# An antibody Fv against a HicB family antitoxin

The surface that this antibody Fv covers has two parts. A set of strands, with exposed hydrophobic side chains and an acidic edge, lies under the heavy chain (HC), while a neighbouring helical face, where glutamates flank a nonpolar patch, lies under the light chain (LC). The target is a HicB family antitoxin of a type II toxin-antitoxin system from Cyanophyceae. All structures and outcomes here are computed, not measured.

Target sequence: MAQSKEVQGQSLEYYLSLKYPMSLYPEEDGGYTVIIPDLPGCLAQGDTLEEALENINEARELWIETVYRGNKKTIPSPSKRNSKVSSDS

Starting design: VH: QVELVQSGAEVKKPGESLKISCKGSGYTFTFQWVGWVRQAPGKGLEWMGEIFAFGDWTEYSPSFQGQVTISADKSISTAYLQWSSLKASDTAMYYCARQARTPNAFVYWGQGTLVTVSS VL: DIALTQPASVSGSPGQSITISCTGTSSDVFHRLSRSWYQQHPGKAPKLMIYERPKRLSGVSNRFSGSKSGNTASLTISGLQAEDEADYYCSSHPYALIISVFGGGTKLTVL

The predicted pose of the binder on its target:
């Protein structure tokens, strides 16, 4: 019997807990764009900074959950600033 | 003030190449998704793919992956849709559309480019 | 894969209210996806009418309203007018996902 392999090596909760660097871009008309460069296509916008930050968190969660459940490609690690979380201690 | 202006109608033969354009004005081109939508005669809307010009991030519908190329030239605020070899079944209206900041949906549409491919 | 199902046609008389449904494939992720509605008159580009965020699109008549329950979004047009006769498409445009999809469209006939 062929066995499906999990593409991700960790739980969904693990990936949702990862901390990704974000790039914030004020727009000429007063709005904001926020991008997570490590997650291709993961971006959100808002009319205020607070709205944009809420929206990018929703976008990140949706991006990760969709890729995780799709089980076809790995979820990238956060760039360069990967910090060790308590699980090693 | 946001405006998307597409290149003019095209009449082509099967096997010919084609590149159509969508020029944007009234916004910062770099921080926007620009999408291409096909509508065959008498048929519905089909999302073909999108490009976010920052970093040249491009994504395609599975139905169009490998069939067309989406690209952009940030210096002139223009997105492109390109075929290397047209087929008669490529006869359709092609729209470009831009997602708005809030809402995250296609708020602005080009006027459409009619492509006719016939012998 | 995301798929959106709409009825092929709907009809109503002037002054009535009508509702067009848009049902997505069932999945844990799809209940979080926003839905948008587009109107298209013959020979014209589509026009965004409604999106599922609380923010209202400026310039759209308040006769058009949207709702969503689970995987089903609905467009309601109250006070139906002859000018509302058109094709209506729903779509899904997630914030973080590049993949977008349109429903098959619904032809609204005003009798």
């Amino acid at each position: 019997m062929a066995q499906s392999k999990e593409v991700q090596g960790q739980s969904l909760e693990y990936y949702l807990s990862l901390k990704y660097p974000m790039s914030l871009y004020p727009e000429e008309d007063g709005g904001y764009t926020v991008i997570i460069p490590d997650l291709p296509g993961c971006l959100a916008q808002g009319d205020t900074l607070e709205e944009a930050l809420e929206n990018i968190n929703e976008a990140r969660e949706l991006w990760i959950e969709t890729v995780y459940r799709g089980n076809k490609k790995t979820i990238p690690s956060p760039s360069k600033r990967n910090s060790k979380v308590s699980s090693d201690s | 003030q946001v405006e998307l202006v597409q290149s003019g109608a095209e009449v082509k033969k099967p096997g010919e190449s084609l590149k159509i354009s969508c020029k944007g004005s009234g916004y910062t081109f770099t921080f926007q998704w620009v999408g291409w939508v096909r509508q065959a005669p008498g048929k519905g809307l089909e999302w073909m793919g999108e490009i976010f010009a920052f970093g040249d991030w491009t994504e395609y519908s599975p139905s169009f992956q490998g069939q067309v190329t989406i690209s952009a030239d940030k210096s002139i605020s223009t997105a492109y849709l390109q075929w290397s070899s047209l087929k008669a079944s490529d006869t359709a209206m092609y729209y470009c559309a831009r997602q708005a900041r809030t809402p995250n949906a296609f708020v602005y549409w080009g006027q459409g480019t009619l492509v006719t491919v016939s012998s | 894969d995301i798929a959106l199902t709409q009825p092929a046609s709907v009809s109503g008389s002037p002054g009535q209210s009508i509702t067009i449904s848009c049902t997505g494939t069932s999945s844990d992720v799809f209940h979080r996806l926003s839905r948008s509605w587009y109107q298209q008159h013959p020979g014209k580009a589509p026009k965004l009418m409604i999106y599922e965020r609380p923010k209202r699109l400026s310039g759209v008549s308040n006769r058009f309203s949207g709702s969503k329950s689970g995987n089903t979004a609905s467009l309601t047009i109250s006070g139906l007018q002859a000018e509302d006769e058109a094709d209506y498409y729903c779509s899904s445009h997630p914030y973080a996902l590049i993949i977008s999809v349109f429903g098959g469209g619904t032809k609204l006939t005003v009798l």

Numbering runs sequentially along each chain, not by an antibody scheme. Binder residues carry HC or LC, and unprefixed residues belong to the target.

Initially, aromatic side chains from CDR-H1 and CDR-H2 cover Y25, T33, I35 and L43, and HC R101 in CDR-H3 pairs with E27, D29 and D47. The LC loops follow the helix around A59, L62 and T66. Each trial alters the current lead, the best design so far, which at first is the starting design.

## 1. LC R53->D and LC A96->I

The mutant with LC R53->D and LC A96->I is predicted to bind about as avidly as the current lead. In CDR-L2, aspartate gives up the arginine's hydrogen bond to N55. In CDR-L3, isoleucine keeps the alanine's contacts with C42, A59 and W63 and also reaches L62. The effects may be small or may cancel, and neither swap is kept.

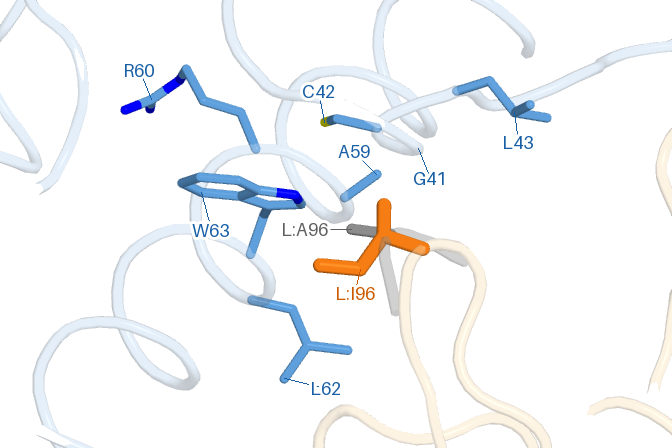
LC A96->I near C42, A59, L62 and W63, with the old side chain gray, the new one orange and target residues blue. In every panel, a dashed line is a polar contact in that particular model; the text goes by what most predictions agree on, which may be fewer bonds.

## 2. HC F31->L and HC F54->Y

Together, HC F31->L and HC F54->Y seem to hurt predicted binding. Leucine in CDR-H1 retains the contact with Y25 and the backbone hydrogen bond to Q45 but loses T33. Tyrosine in CDR-H2 adds a hydrogen bond to Y25 but leaves I35, and LC R32 loses its salt bridge to E61. Thinner hydrophobic cover of the strands may explain the decline, and the pair is discarded.

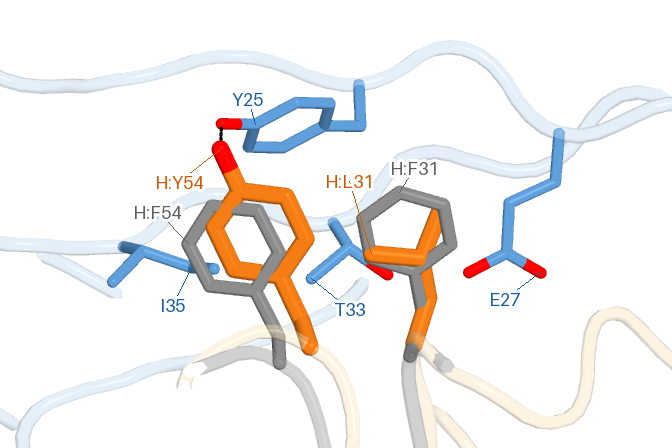
HC F31->L and HC F54->Y beside Y25, E27, T33 and I35.

## 3. HC F54->Y and HC R101->T

After HC F54->Y and HC R101->T, the binder is expected to lose affinity relative to the current lead. Threonine, short and uncharged, replaces neither the arginine's salt bridges nor its packing against G31, Q45 and G46, and the tyrosine finds no lasting partner. The Fv shifts, pulling HC F31 off T33 and Q45 and HC W33 off L43. The current lead stands.

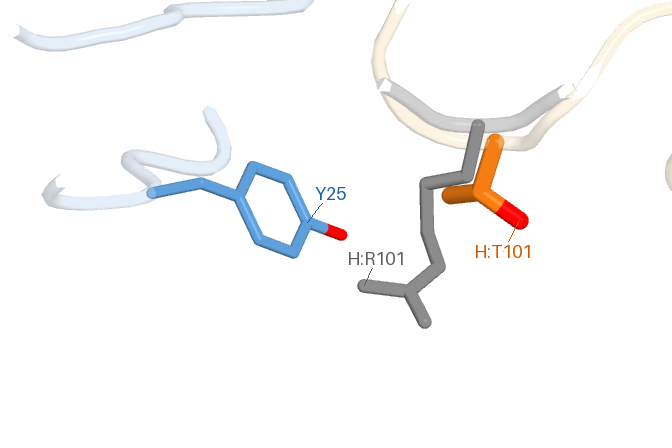
HC R101->T with Y25, the old binder superposed on the new pose.

## 4. LC R53->Y and LC A96->I

With LC R53->Y and LC A96->I, the mutant is predicted to bind much as the current lead does. The hydrogen bond to N55 disappears again, while isoleucine trades C42 for L62 and stays against A59 and W63. Aspartate and tyrosine thus fare alike alongside the same isoleucine, suggesting that LC position 53 is undemanding. Neither swap is retained.

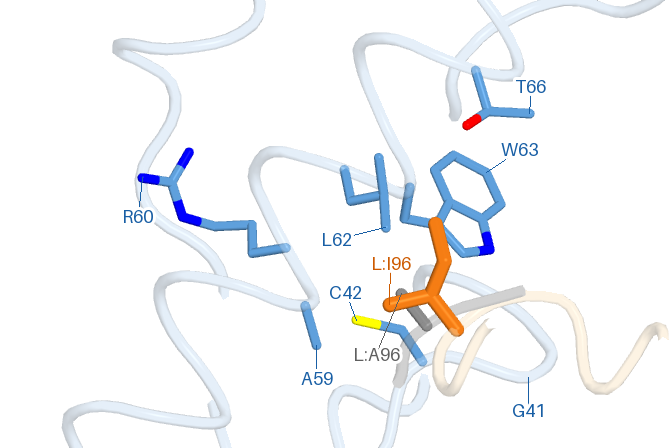
LC A96->I among C42, A59, L62, W63 and T66.

## 5. HC F54->T and LC I98->S

Pairing HC F54->T with LC I98->S appears to harm modelled binding. The variant cannot be placed reliably on the target, so its contacts are unknown. Beforehand, HC F54 rests on Y25 and I35 whereas LC I98 has no stable partner, which makes the missing ring the likelier cause, although serine could also unsettle CDR-L3. Both swaps are dropped.

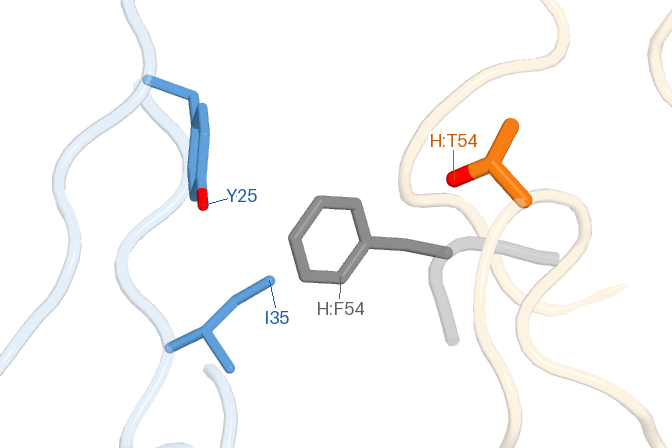
HC F54->T beside Y25 and I35, the variant superposed on the earlier design's pose.

## 6. LC V29->I and LC A96->G

Following LC V29->I and LC A96->G, predicted affinity is roughly level with the current lead. Isoleucine in CDR-L1 keeps the valine's contacts with E65 and T66 but not L62. Glycine surrenders the alanine's packing and forms a main-chain hydrogen bond with the backbone of L43, which may compensate. The current lead is unchanged.

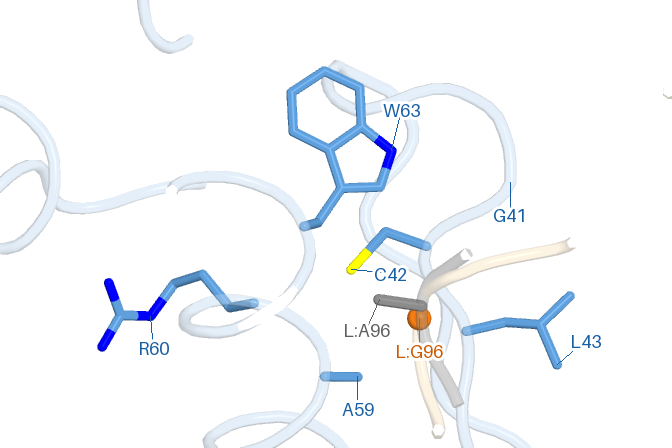
LC A96->G near C42, L43, A59 and W63.

## 7. HC F54->V and LC A96->W

The mutant carrying HC F54->V and LC A96->W is expected to bind less avidly than the current lead. Valine holds neither Y25 nor I35, probably for lack of reach. Tryptophan lies against L62, W63 and T66, abandoning the alanine's place by C42 and A59. Lost strand packing, excess bulk at the helix or both could be responsible, and the pair is set aside.

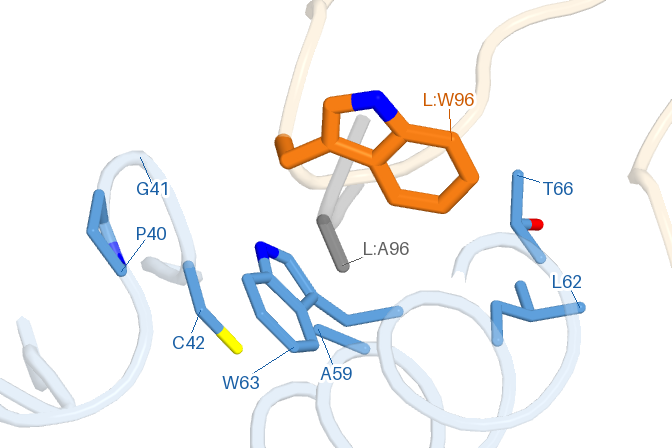
LC A96->W with C42, A59, L62, W63 and T66.

## 8. LC L33->R and LC K55->R

The swaps LC L33->R and LC K55->R seem to matter little for predicted binding. Neither arginine settles on the target, so the leucine's contact with L62 and the lysine's salt bridge to E51 both go. LC Y95 gains E58 while LC L97 loses T66. The original contacts look dispensable, but the swaps bring no advantage and are not kept.

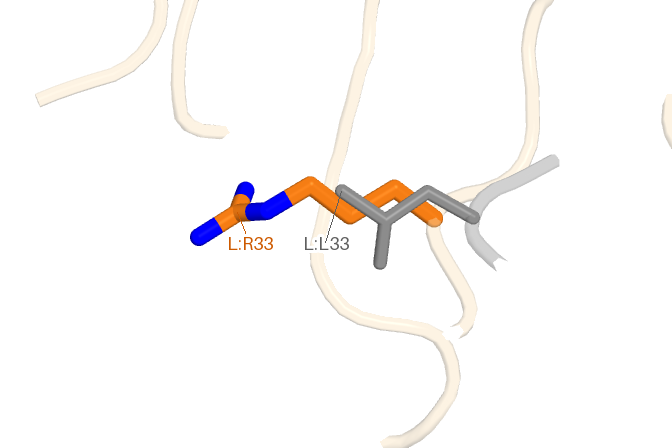
LC L33->R, the old binder superposed on the new pose, with no target residue near enough to draw.

## 9. HC F52->Y and HC R101->E

After HC F52->Y and HC R101->E, computed affinity falls below that of the current lead. Glutamate, presumably repelled by E27, D29 and D47, forms none of the arginine's salt bridges and only grazes I35. The Fv moves: the new tyrosine meets P40 instead of L43, HC W57 reaches W63, V67 and K73, and HC F31 and HC W33 lose strand contacts. The pair is rejected.

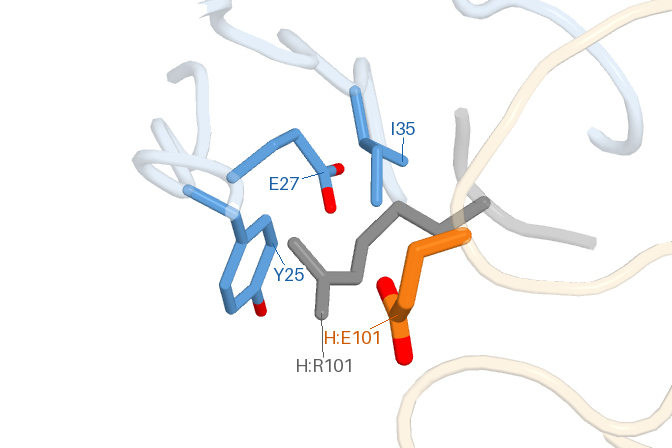
HC R101->E with Y25, E27 and I35, the old binder superposed on the new pose.

## 10. HC F52->P and HC R101->K

The HC F52->P and HC R101->K mutant is predicted to hold the target less tightly than the current lead. No dependable binding arrangement emerges. Lysine preserves the charge but lacks the broad guanidinium group that can engage several carboxylates, while proline removes a ring from L43 and may distort CDR-H2. Their effects cannot be separated, and neither is adopted.

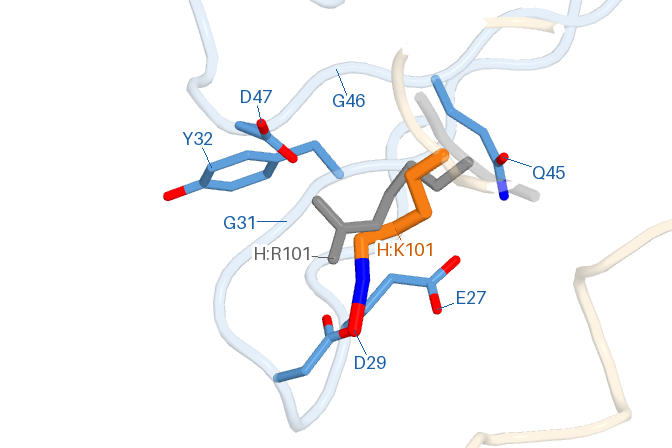
HC R101->K near E27, D29, Q45, G46 and D47.

## 11. LC R53->G and LC I98->V

Combining LC R53->G with LC I98->V appears to leave modelled binding about the same. Glycine loses the hydrogen bond to N55, and valine, like the isoleucine before it, makes no persistent contact. Since acidic, aromatic and minimal replacements of LC R53 all appear tolerated, that bond probably contributes little. The current lead remains.

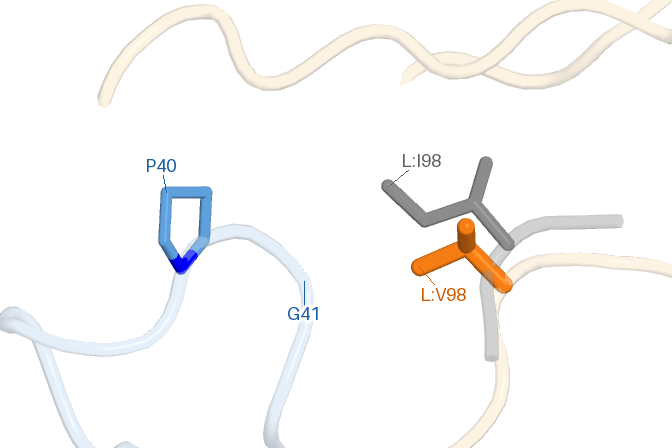
LC I98->V near P40 and G41.

## 12. HC R101->Y and LC L33->S

With HC R101->Y and LC L33->S, the binder shows a large predicted loss of affinity against the current lead. Its position on the target is too uncertain to assign contacts. Tyrosine cannot form the arginine's salt bridges, and serine removes a hydrophobic neighbour of L62. Because replacing LC L33 is tolerated in trial 8, suspicion falls mainly on the HC swap. Both are discarded.

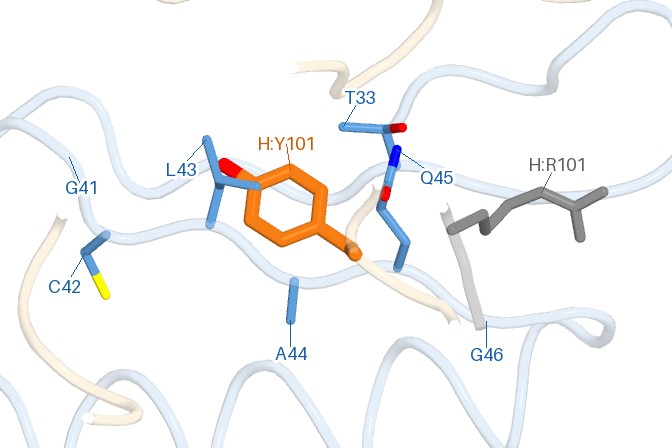
HC R101->Y with T33, L43, Q45 and G46, the variant superposed on the earlier design's pose.

## 13. HC G55->I and LC P94->R

The mutant with HC G55->I and LC P94->R is predicted to bind far more avidly than the current lead. Isoleucine in CDR-H2 brushes I35 and L43, where glycine has no stable contact. Arginine in CDR-L3 lies against L62, which the proline only skims. HC F52 gains T33, while LC L33 leaves L62 and LC A96 leaves C42.

The isoleucine may extend the hydrophobic cover of the strands, and the arginine's aliphatic stem may suit L62. These modest changes do not fully explain so large a gain, and neither swap can be credited alone. Both are carried forward in the new current lead.

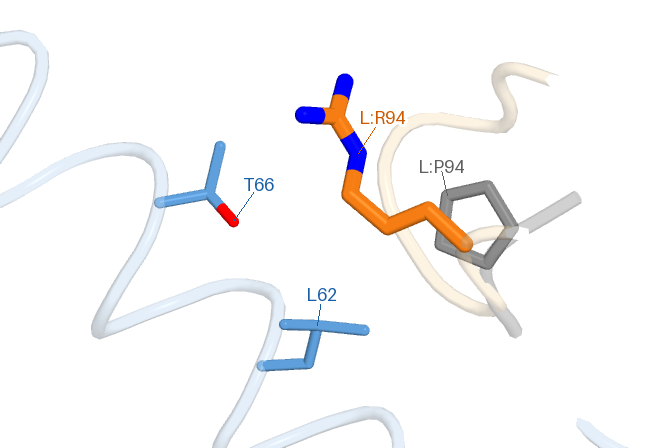
LC P94->R beside L62 and T66.

## 14. HC F52->N and HC W57->R

Introducing HC F52->N and HC W57->R seems to weaken predicted binding. In the current lead, the phenylalanine spans T33, L43 and Q45, whereas asparagine scarcely reaches L43. Arginine keeps the tryptophan's contact with P40 but not G41. HC W33 also loses L43, although HC I55 closes onto it. Polar side chains probably suit this largely nonpolar patch poorly, and the swaps are dropped.

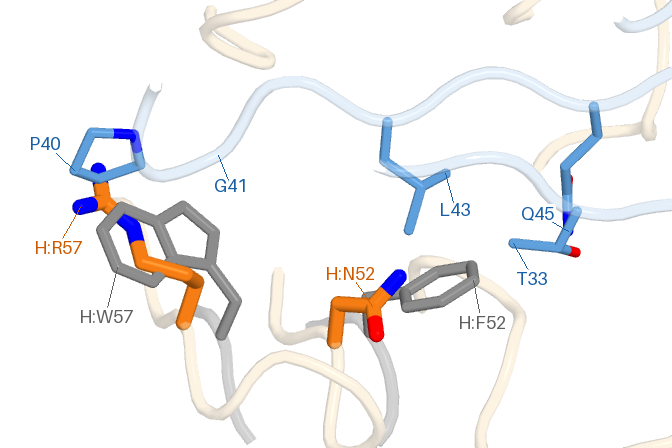
HC W57->R and HC F52->N with T33, P40, G41, L43 and Q45.

## 15. HC Q32->R and HC W57->Y

After HC Q32->R and HC W57->Y, the binder is expected to gain affinity over the current lead. The glutamine in CDR-H1 makes only glancing contact with E27 and Q45, but arginine forms salt bridges with E27 and D29, joining HC R101 at the acidic edge. Tyrosine preserves the tryptophan's packing against P40 and G41. The added charge pairing is the likelier source of the gain, though it is not tested alone. Both swaps enter the current lead.

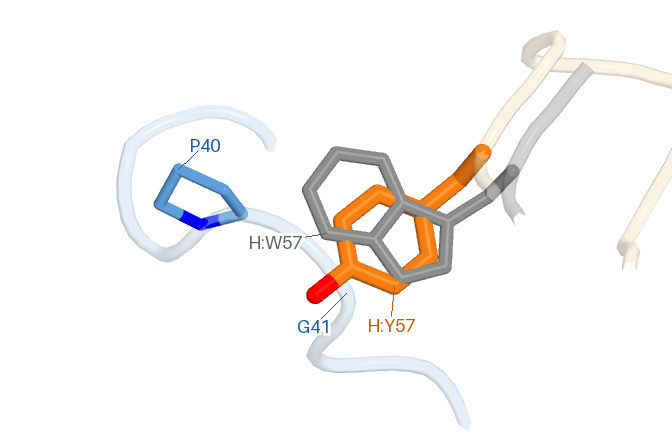
HC W57->Y beside P40 and G41.

## 16. HC R101->Q and LC R32->Y

The HC R101->Q and LC R32->Y mutant is predicted to bind less avidly than the current lead. Glutamine replaces the arginine's whole network with a hydrogen bond to the backbone of G30. Nearby, HC R32 loses D29 and HC T102 loses D47. On the helix, tyrosine lies against E58 and L62 but forfeits the salt bridges to E61 and E65. Lost charge pairing at either site could account for the result, and neither swap is kept.

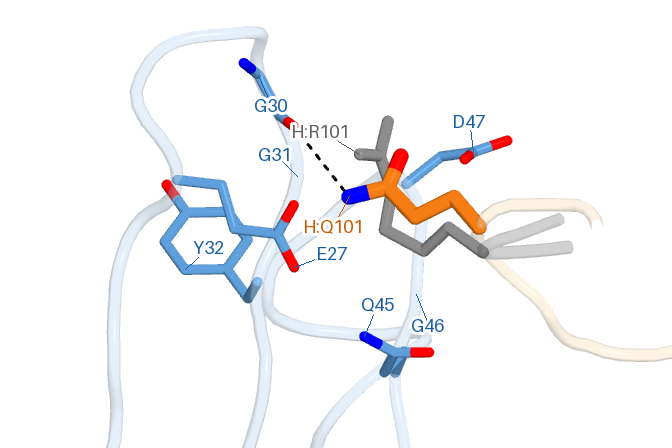
HC R101->Q near E27, G30, Q45, G46 and D47.

## 17. LC A96->G and LC L97->I

Together, LC A96->G and LC L97->I seem to make little difference to computed binding. Glycine loses A59, and isoleucine keeps T66 but not W63. Elsewhere, LC D28 gains a salt bridge to R69 while HC R32 loses its bridge to D29. This part of CDR-L3 appears to tolerate lighter packing, and the current lead stays.

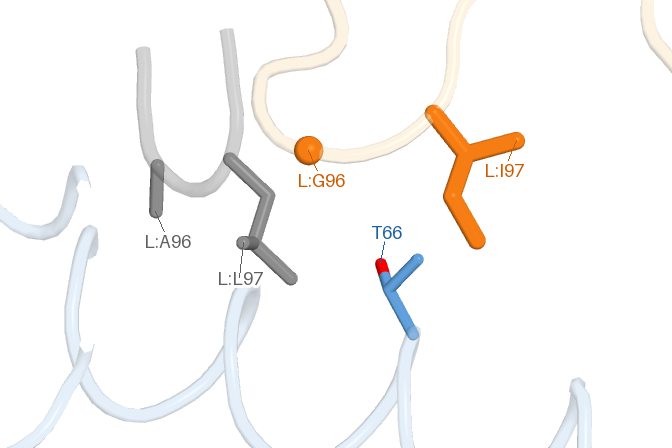
LC L97->I and LC A96->G with T66, the old binder superposed on the new pose.

## The resulting design and what the target favors

The best design overall comes from trial 15. It carries HC Q32->R, HC G55->I, HC W57->Y and LC P94->R, and is predicted to bind far better than the starting design, with a confidently modelled interface.

Final design: VH: QVELVQSGAEVKKPGESLKISCKGSGYTFTFRWVGWVRQAPGKGLEWMGEIFAFIDYTEYSPSFQGQVTISADKSISTAYLQWSSLKASDTAMYYCARQARTPNAFVYWGQGTLVTVSS VL: DIALTQPASVSGSPGQSITISCTGTSSDVFHRLSRSWYQQHPGKAPKLMIYERPKRLSGVSNRFSGSKSGNTASLTISGLQAEDEADYYCSSHRYALIISVFGGGTKLTVL

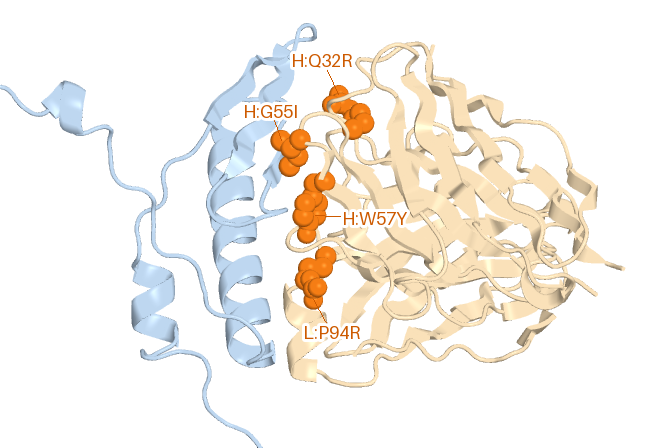
The final complex, with the target pale blue, the binder pale orange and side chains that differ from the start as orange spheres.

The predictions favor arginine at the acidic edge, with HC R101 engaging E27, D29 and D47 and HC R32 reinforcing it. Every variant replacing HC R101 fares worse, even with lysine, although each also carries a second swap. Across the strands, they favor aromatic cover from HC F31, HC W33, HC F52 and HC F54, with HC Y57 against P40 and G41. HC I55 and LC R94 are favored as a pair.

On the helix, the favored design keeps LC R32 paired with E61 and E65, LC Y95 on E58, and nonpolar contacts from LC A96 and LC L97. LC positions 29, 33, 53 and 55 appear permissive, and LC position 96 accepts glycine or isoleucine, while tryptophan remains doubtful. The predictions argue against shrinking the HC phenylalanines or making them more polar, and against neutralizing or reversing the positive charge that faces the acidic edge.